Redesigning a 63-residue minibinder against superoxide reductase, mutant by mutant

The target was superoxide reductase from Rhodobacterales, an enzyme that reduces superoxide to hydrogen peroxide; the sequence shown may be one domain of it.

Target sequence: MKTRWLPLIAALAAGPALAGDPVVKGVTVEKVGMLWNVHVTLEHPDTGWDHFADGWEVLDKHGKKLAYRELMHPHVKEQPFTRSISGVVIPDGTREIFIKPHCSVHGWSKTLMRVELSP

Starting binder sequence: DEYIIRLFRRYGSPDGDDLEYYQALLDELAASTSDDERRSLRQQIRDFVRRYMRYVRRKQQQQ

Modelled complex:
């Protein structure tokens, strides 16, 4: 059962100030039993091992880390790209999570992508 | 090289395309005739292997 899309309807204007942070282009989630699968599409101007999107976190509304997805290599040509975590434990009753990307040079993104989990 | 391939068979590919990514680098290196390009490709292979080995160590800890 697919519960929620994160809309891109309020896409903020991308400018040079966003050059370092990966941009979350989309998130989909699926609940399987008591666990969740999370699929995140990122866009980032990867140049190689010196500068690339190297991971993302799933957080609750209090900033508690629920999961981490390490990205294994740069994606210089494959942009945007989608990677996933399966089997994420999210406490019952949780209505939202947040995706926080990481860049090998600039660190954790300043902007989080909110994902609503309830209908 | 053979050691890394055996690790892929045992521990898998966390991104799904990691073996293809690794083999593409090896193929590019084998086809390259530029010293600078070959040096860059070898460094990329080393960077990937270092990161993949971190993943392998994590999987071993979960046993």

The site on the target combined a greasy, aromatic part with a charged one. Trp49, Asp50, Phe52, Leu71, Met72, His73 and Pro74 lay in loops, while Asp54, Tyr68, Arg69, Glu70, Arg83 and Ser84 lay in strands. The starting binder met it with one loop and two helices. In the loop, Pro14 and Asp15 touched the target's Met72, and Asp15 also formed salt bridges with Arg69 and Arg83. On helix 2, Asp17 paired with the target's Arg83, Asp18 lay on Met72, and Tyr21 packed against Trp49 and His73. On helix 3, Gln44, Asp47 and Phe48 covered Trp49, Tyr52 touched Met72, and Arg51, Arg54 and Arg58 all formed salt bridges with Glu70. Arg51 reached furthest, also packing on Trp49, Phe52 and Met72 and hydrogen-bonding to the backbone of Asp54 and Leu71.

All structures here are computed models, and every outcome reflects a structure prediction model's interface score for the variant, not a binding measurement. Each mutant was compared with the best design so far, which changed only when a mutant came out ahead.

The first mutant, Y21R/Q44D/Y52D, altered one residue on helix 2 and two on helix 3. It came out far behind the starting design in the prediction, and was dropped. Tyr21 had hydrogen-bonded to the target's Trp49 and packed on Trp49 and His73, Gln44 had rested on Trp49, and Tyr52 on Met72. The model no longer placed the binder with confidence, so no new contacts can be read. All three substitutions put a charge against aromatic or nonpolar target side chains, which may be why the mutant suffered, but their separate effects are unknown.

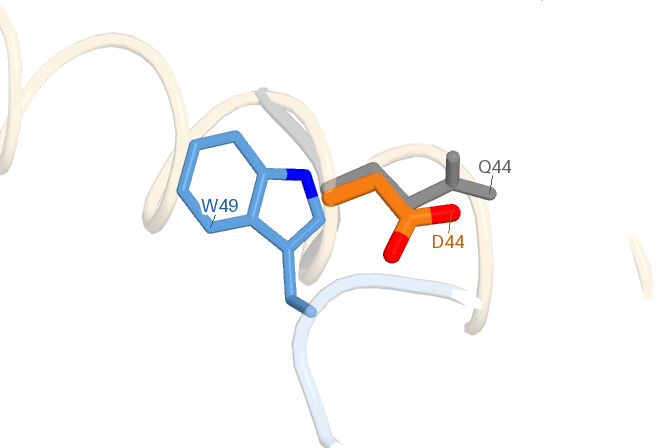
Close-up of Q44D laid onto the earlier design's pose, near the target's Trp49, with the old side chain gray, the new one orange and the target blue. Throughout, dashed lines are the polar contacts of just the one model drawn; the discussion ignores those that don't recur across predictions.

The next mutant, D17Q, changed a single acid on helix 2. It fell far behind in the prediction, and the starting design remained the best. Asp17 had formed a salt bridge with the target's Arg83 and a hydrogen bond with His73, despite sitting near the like-charged Glu78. With Gln17 the model gave no trustworthy placement. Glutamine is similar in character but uncharged, so the likely cost was the salt bridge to Arg83.

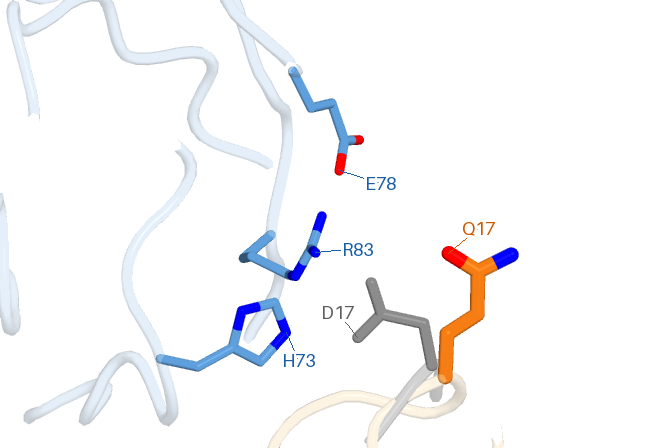
Close-up of D17Q laid onto the earlier design's pose, with the target's His73, Glu78 and Arg83.

D15W replaced the acid in the binder's loop with a large aromatic residue. This mutant, too, was predicted to be far worse and was not kept. Asp15 had bridged the target's Arg69 and Arg83, hydrogen-bonded to the backbone of Met72 and packed on that residue. The binding pose became unreliable with Trp15. A neutral tryptophan cannot pair with two arginines, which probably outweighed any gain in greasy surface.

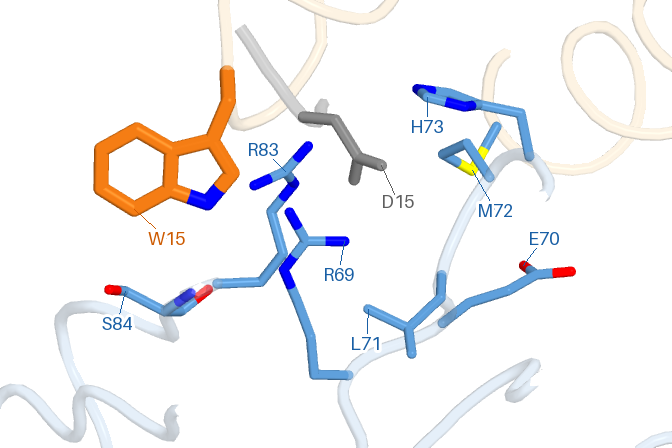
Close-up of D15W, with the target's Arg69, Glu70, Leu71, Met72, His73, Arg83 and Ser84.

Q43R placed a positive charge on helix 3, beside the residues that covered Trp49. The mutant came out ahead in the prediction and became the best design so far. Neither Gln43 nor Arg43 held a steady contact with the target in the models compared, so the contacts themselves do not explain the gain. The target's acidic Asp50 is nearby, and attraction between opposite charges is a plausible reason.

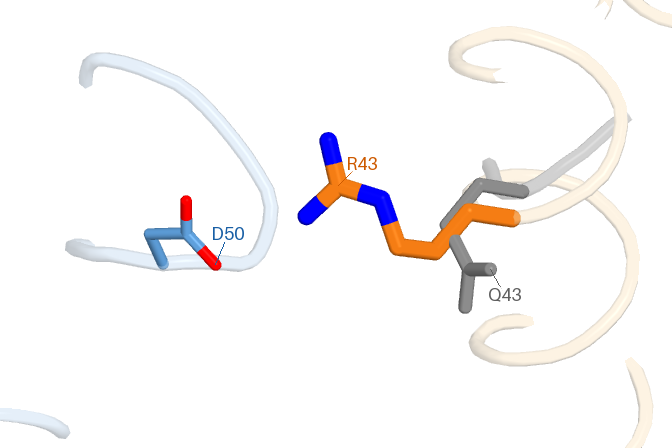
Close-up of Q43R, near the target's Asp50.

R58L, near the end of helix 3, swapped a charged side chain for a greasy one. It came out level with the best design so far, which was left unchanged. Arg58 had formed a salt bridge with the target's Glu70, whereas Leu58 had no steady contact. Arg51 and Arg54 could also pair with Glu70, so this third arginine was perhaps redundant.

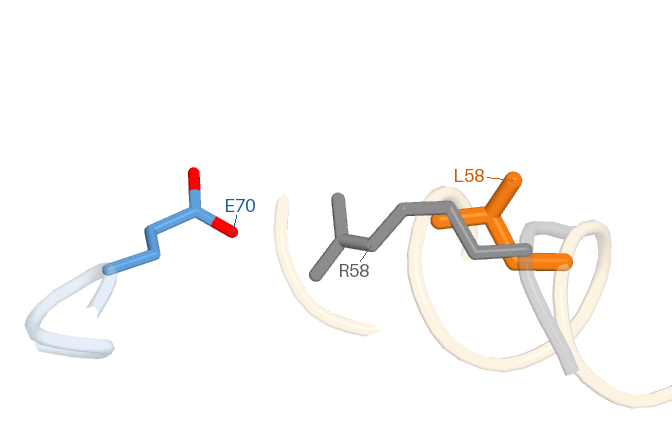
Close-up of R58L, with the target's Glu70.

D47L removed an acid from the part of helix 3 that faced Trp49. The mutant was predicted to be better and was carried forward. Asp47 and Leu47 both packed on the target's Trp49, but leucine is nonpolar and probably the better match for an aromatic ring. Elsewhere, the binder's Phe48 gained contact with Met72, while Arg58 lost its salt bridge with Glu70.

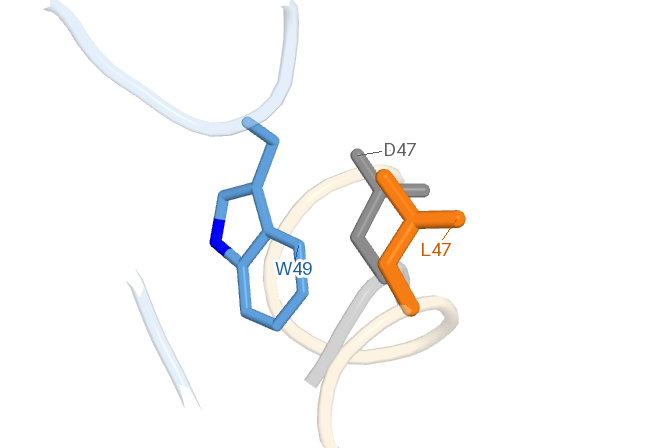
Close-up of D47L, with the target's Trp49.

S13Y introduced an aromatic residue in the binder's loop, just before Pro14. On its own it came out behind, so the best design so far stood. Ser13 had not touched the target steadily, and neither did Tyr13. Asp18 gained a hydrogen bond to the target's His73 and Arg58 regained its salt bridge with Glu70, so the contacts do not account for the drop. One possibility is that a bulky side chain without a partner brought no benefit here.

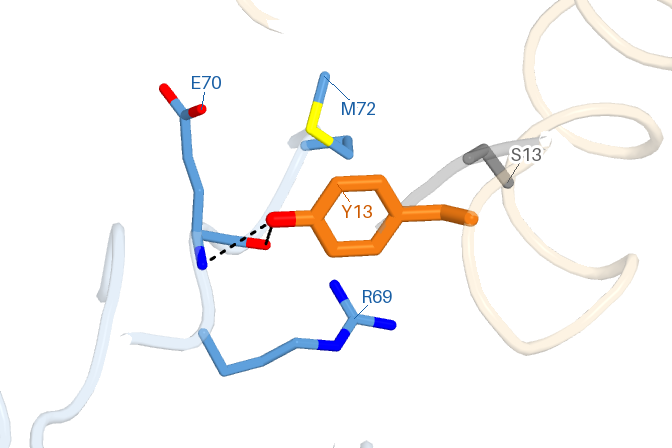
Close-up of S13Y, with the old binder laid onto the new pose and the target's Arg69, Glu70 and Met72.

The mutant D15E/D18K/L47W changed the loop, helix 2 and helix 3 together. It landed far behind in the prediction and was set aside. Before the change, Asp15 had bridged the target's Arg69 and Arg83, Asp18 had packed on Met72 and Leu47 on Trp49. Afterwards there was no dependable pose from which to read contacts. D18K added a positive charge to a region containing two target arginines, a possible source of repulsion, but the three substitutions cannot be separated.

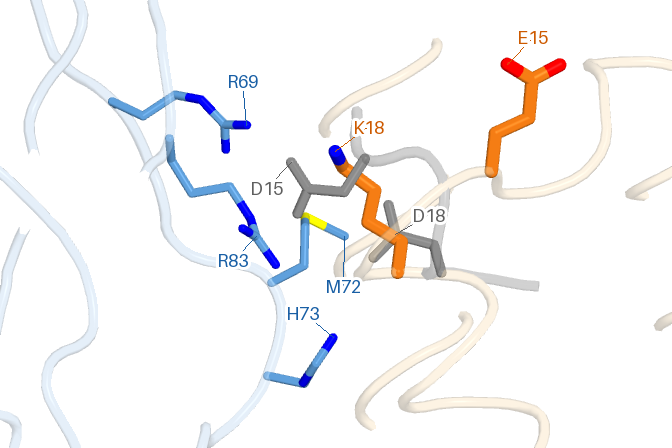
Close-up of D15E/D18K laid onto the earlier design's pose, with the target's Arg69, Met72, His73 and Arg83.

Y55F, on helix 3, removed only a hydroxyl group. The prediction barely distinguished it from the best design so far, which was retained. Neither Tyr55 nor Phe55 made a steady contact with the target, so a small change away from any partner would be expected to matter little.

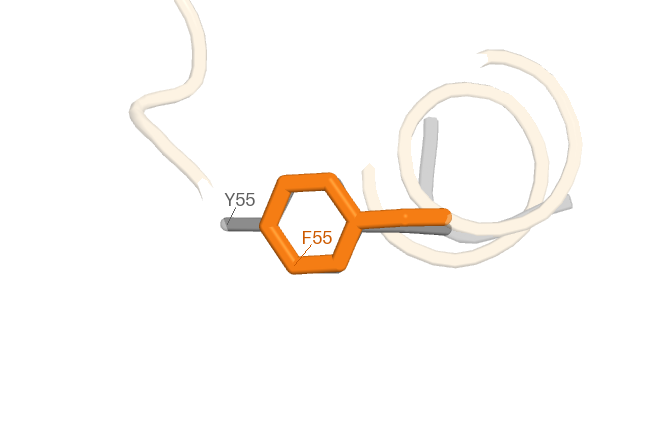
Close-up of Y55F, where no target residue is close enough to be drawn.

Y52F made the same kind of change one turn earlier on helix 3. Again the result was level, and the substitution was not adopted. Tyr52 had packed on the target's Met72, while Phe52 touched it only lightly. The hydroxyl seems to have contributed little, since both residues offer an aromatic ring to the nonpolar methionine.

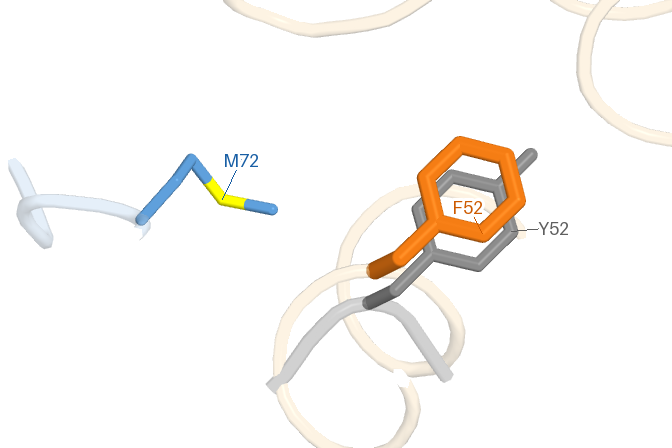
Close-up of Y52F, with the target's Met72.

L47D/M53F/V56I returned an acid to position 47 and altered two helix 3 residues that had no steady contact with the target. The mutant came out behind and was not carried forward. Asp47 still packed on the target's Trp49, and neither Phe53 nor Ile56 gained a contact. Arg43 lost a salt bridge with the target's Asp50 and Phe48 lost its packing on Met72, though Arg58 regained its bridge to Glu70. The drop agrees with the earlier gain from D47L, but the other two substitutions may have contributed.

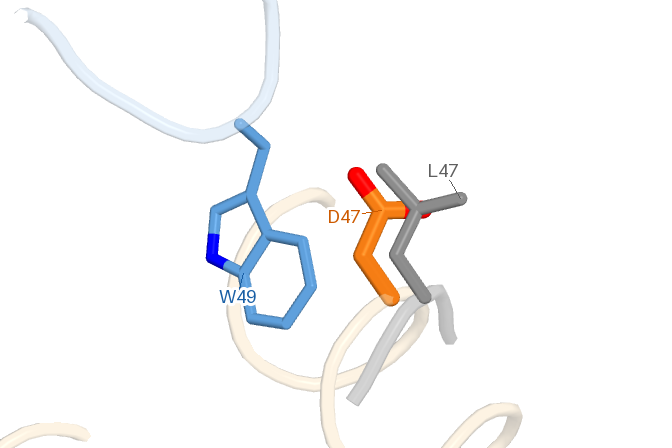
Close-up of L47D, with the target's Trp49.

D18E/Y21A/R51K touched two helix 2 positions and the central arginine of helix 3. It was predicted to be far worse, and the best design so far was kept. Asp18 had packed on the target's Met72, Tyr21 on Trp49 and His73, and Arg51 had held its wide set of contacts around Trp49, Phe52, Glu70 and Met72. None of the replacements could be placed confidently. Y21A took away a whole aromatic ring, a likely loss, but the mutant does not show how much each substitution cost.

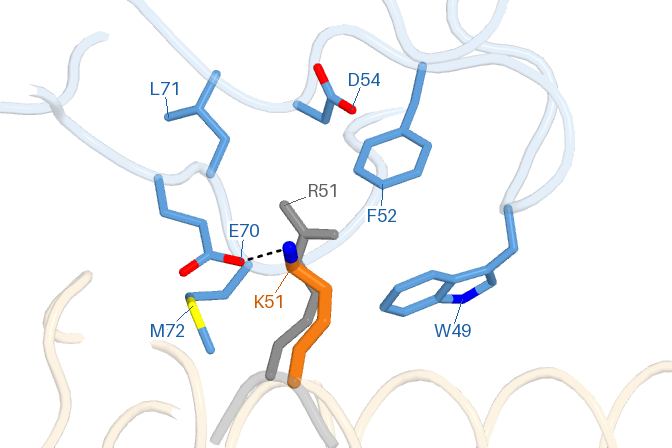
Close-up of R51K, with the target's Trp49, Phe52, Asp54, Glu70, Leu71 and Met72.

F8I/S13Y/Y55F combined a helix 1 residue that did not touch the target with two substitutions already seen singly. Together they came out ahead, giving a new best design so far. This time Tyr13 packed on the target's Arg69 and Met72 and its side chain hydrogen-bonded to the backbone of Glu70, while Phe55 packed on Glu70 and Met72. Asp15 gained contacts with Ser84 but lost its salt bridge with Arg83; Pro14 and Phe48 both lost contact with Met72. S13Y alone had come out behind and Y55F alone level, so the gain belongs to the combination. The new aromatic contacts are a plausible reason, and the role of F8I is unclear.

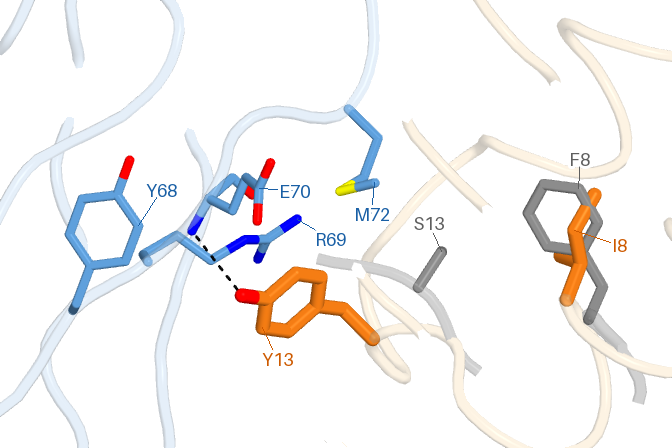
Close-up of S13Y and F8I, with the old binder laid onto the new pose and the target's Tyr68, Arg69, Glu70 and Met72.

Y13L then tested the new loop tyrosine by itself. The mutant fell far behind, and Tyr13 stayed. Leu13 made no steady contact, where Tyr13 had packed on the target's Arg69 and Met72 and bonded to the backbone of Glu70. Asp15 also lost its salt bridge with Arg69 and its hydrogen bonds to Ser84, although Pro14 regained Met72 and Arg54 gained a salt bridge with Glu70. Leucine has neither a ring nor a hydroxyl, which probably explains why it could not stand in for tyrosine.

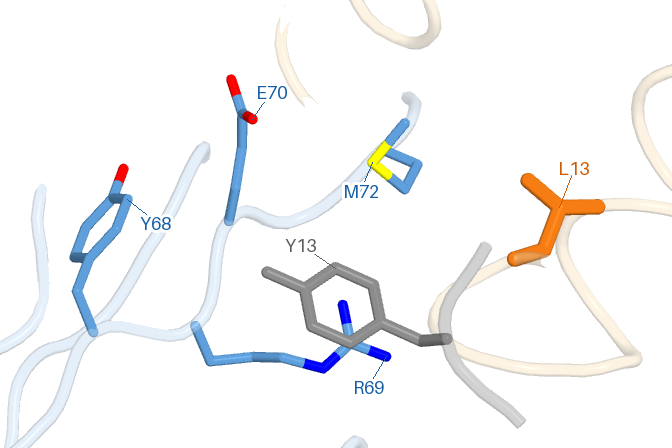
Close-up of Y13L, with the target's Tyr68, Arg69, Glu70 and Met72.

D15A/L47A/F48M trimmed the loop acid and changed two neighboring helix 3 residues. It came out far behind in the prediction and was discarded. Ala15 lost everything Asp15 had held, namely the salt bridge with the target's Arg69 and the contacts with Arg83 and Ser84. Ala47 still packed on Trp49; Met48 kept His73 and gained Met72 but lost Trp49. The whole pose shifted, and Tyr13 lost its bond to the Glu70 backbone. Loss of the charge at position 15 is a likely contributor, though not an isolated one.

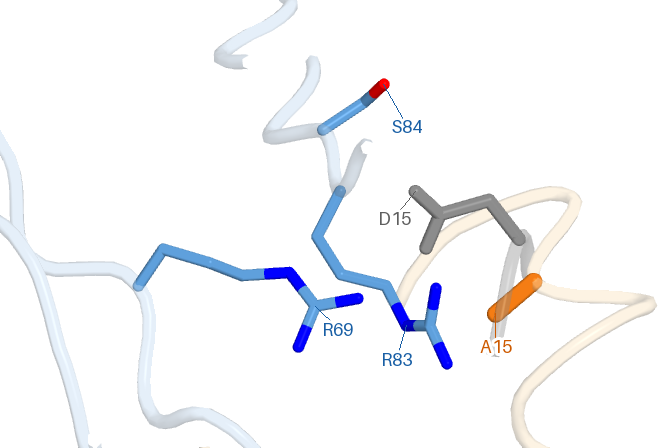
Close-up of D15A, with the target's Arg69, Arg83 and Ser84.

D17E/Y52I/R58E changed one acid for another on helix 2 and two residues on helix 3. The mutant came out ahead and became the best design so far. Glu17 kept the salt bridge with the target's Arg83 and packed on it, but lost the hydrogen bond to His73 and the close approach to Glu78. Ile52 packed on Met72, as Tyr52 had. Glu58 replaced a salt bridge with a like charge near Glu70, while Arg54 gained a bridge to that same residue; Asp15 lost its contacts with Ser84. Keeping a negative charge opposite Arg83 probably helped the mutant hold up, but none of the three substitutions can claim the gain.

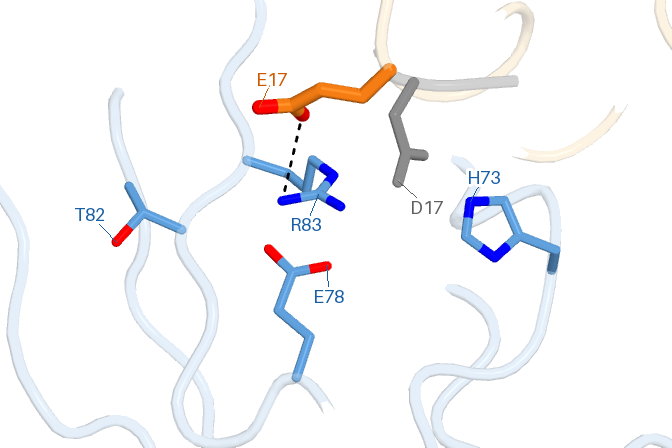
Close-up of D17E, with the target's His73, Glu78, Thr82 and Arg83.

I52R put a positive charge at the helix 3 position facing Met72. It came out behind, so Ile52 was retained. Arg52 still packed on the target's Met72, but Tyr13 lost its own contact there. A charged side chain is probably a poorer companion for a nonpolar methionine than isoleucine.

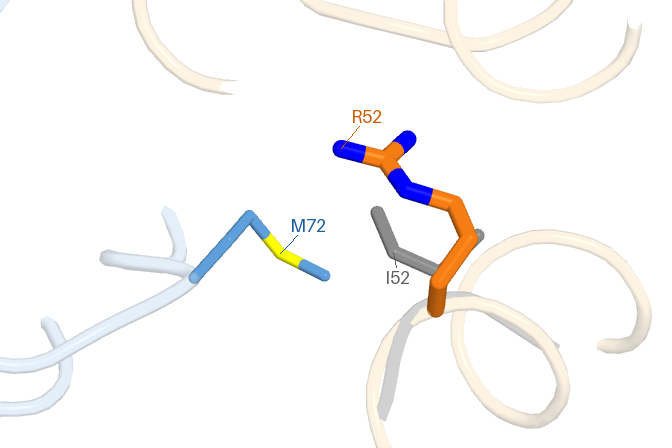
Close-up of I52R, with the target's Met72.

Y13N/Y21L/L47Y altered the loop tyrosine, the helix 2 tyrosine and the leucine over Trp49. It was predicted to be far worse and was not adopted. Tyr13 had packed on the target's Arg69 and Met72, Tyr21 had packed on Trp49 and His73 with a hydrogen bond to Trp49, and Leu47 had packed on Trp49. With all three replaced, no convincing pose emerged. Two aromatic rings were lost from the interface, a likely handicap, but the effects of the three substitutions remain entangled.

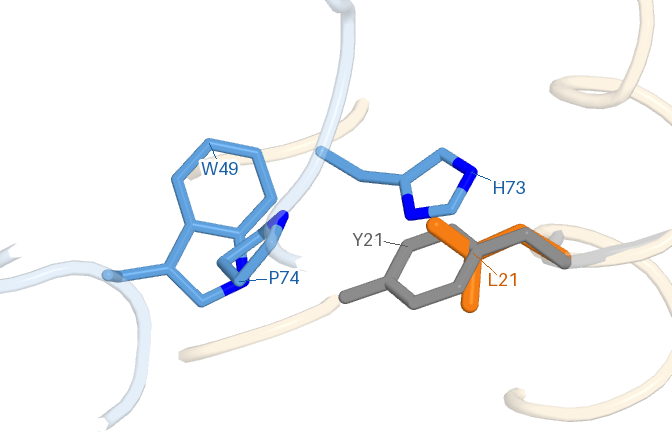
Close-up of Y21L laid onto the earlier design's pose, with the target's Trp49, His73 and Pro74.

The overall best was therefore the D17E/Y52I/R58E mutant, which also carried F8I, S13Y, Q43R, D47L and Y55F. It came out far ahead of the starting design in the prediction, with a confidently modelled interface.

Best binder sequence: DEYIIRLIRRYGYPDGEDLEYYQALLDELAASTSDDERRSLRRQIRLFVRRIMRFVREKQQQQ

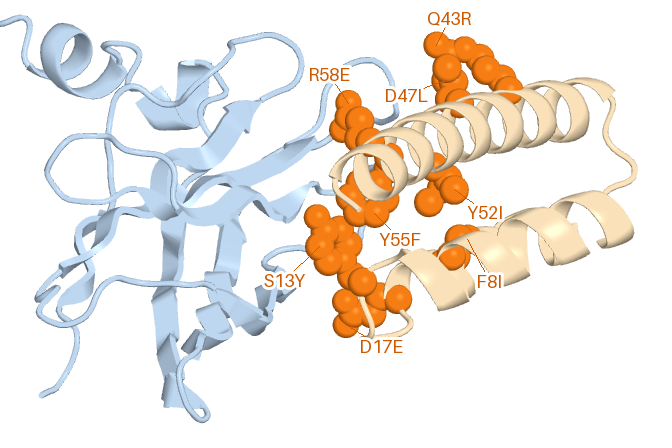
The whole final complex, with the target pale blue, the binder pale orange and the side chains that differ from the start shown as orange spheres.

Taken together, the predictions favor a binder that matches charge on one side of this site and covers greasy surface on the other. Opposite the target's Arg69 and Arg83, positions 15 and 17 should carry acids. Replacing Asp15 with tryptophan or Asp17 with glutamine was costly on its own, while glutamate at 17 was accepted in a winning combination. Glutamate at 15 appeared only in a failed combination, so aspartate is the safer choice there.

Position 13 favors tyrosine once the surrounding design accommodates it: the same residue came out behind in an earlier background, yet replacing it with leucine later was very costly. Around Trp49, leucine at 47 was favored over aspartate, with Tyr21, Gln44 and Phe48 completing the cover. Those three were changed only in combinations, so their individual importance is less certain. Position 52, over Met72, tolerated tyrosine, phenylalanine and isoleucine, but arginine was worse.

For the acidic patches, Arg43 suits Asp50, while Arg51 and Arg54 suit Glu70. Arg51 has the broadest contacts, though its replacement by lysine was never tested alone, and Arg54 was never changed. A further arginine at 58 seems unnecessary, since leucine there came out level. What the predictions advise against is losing the acids facing the two arginines, placing charge over Met72, or giving up the loop tyrosine once it has found its place.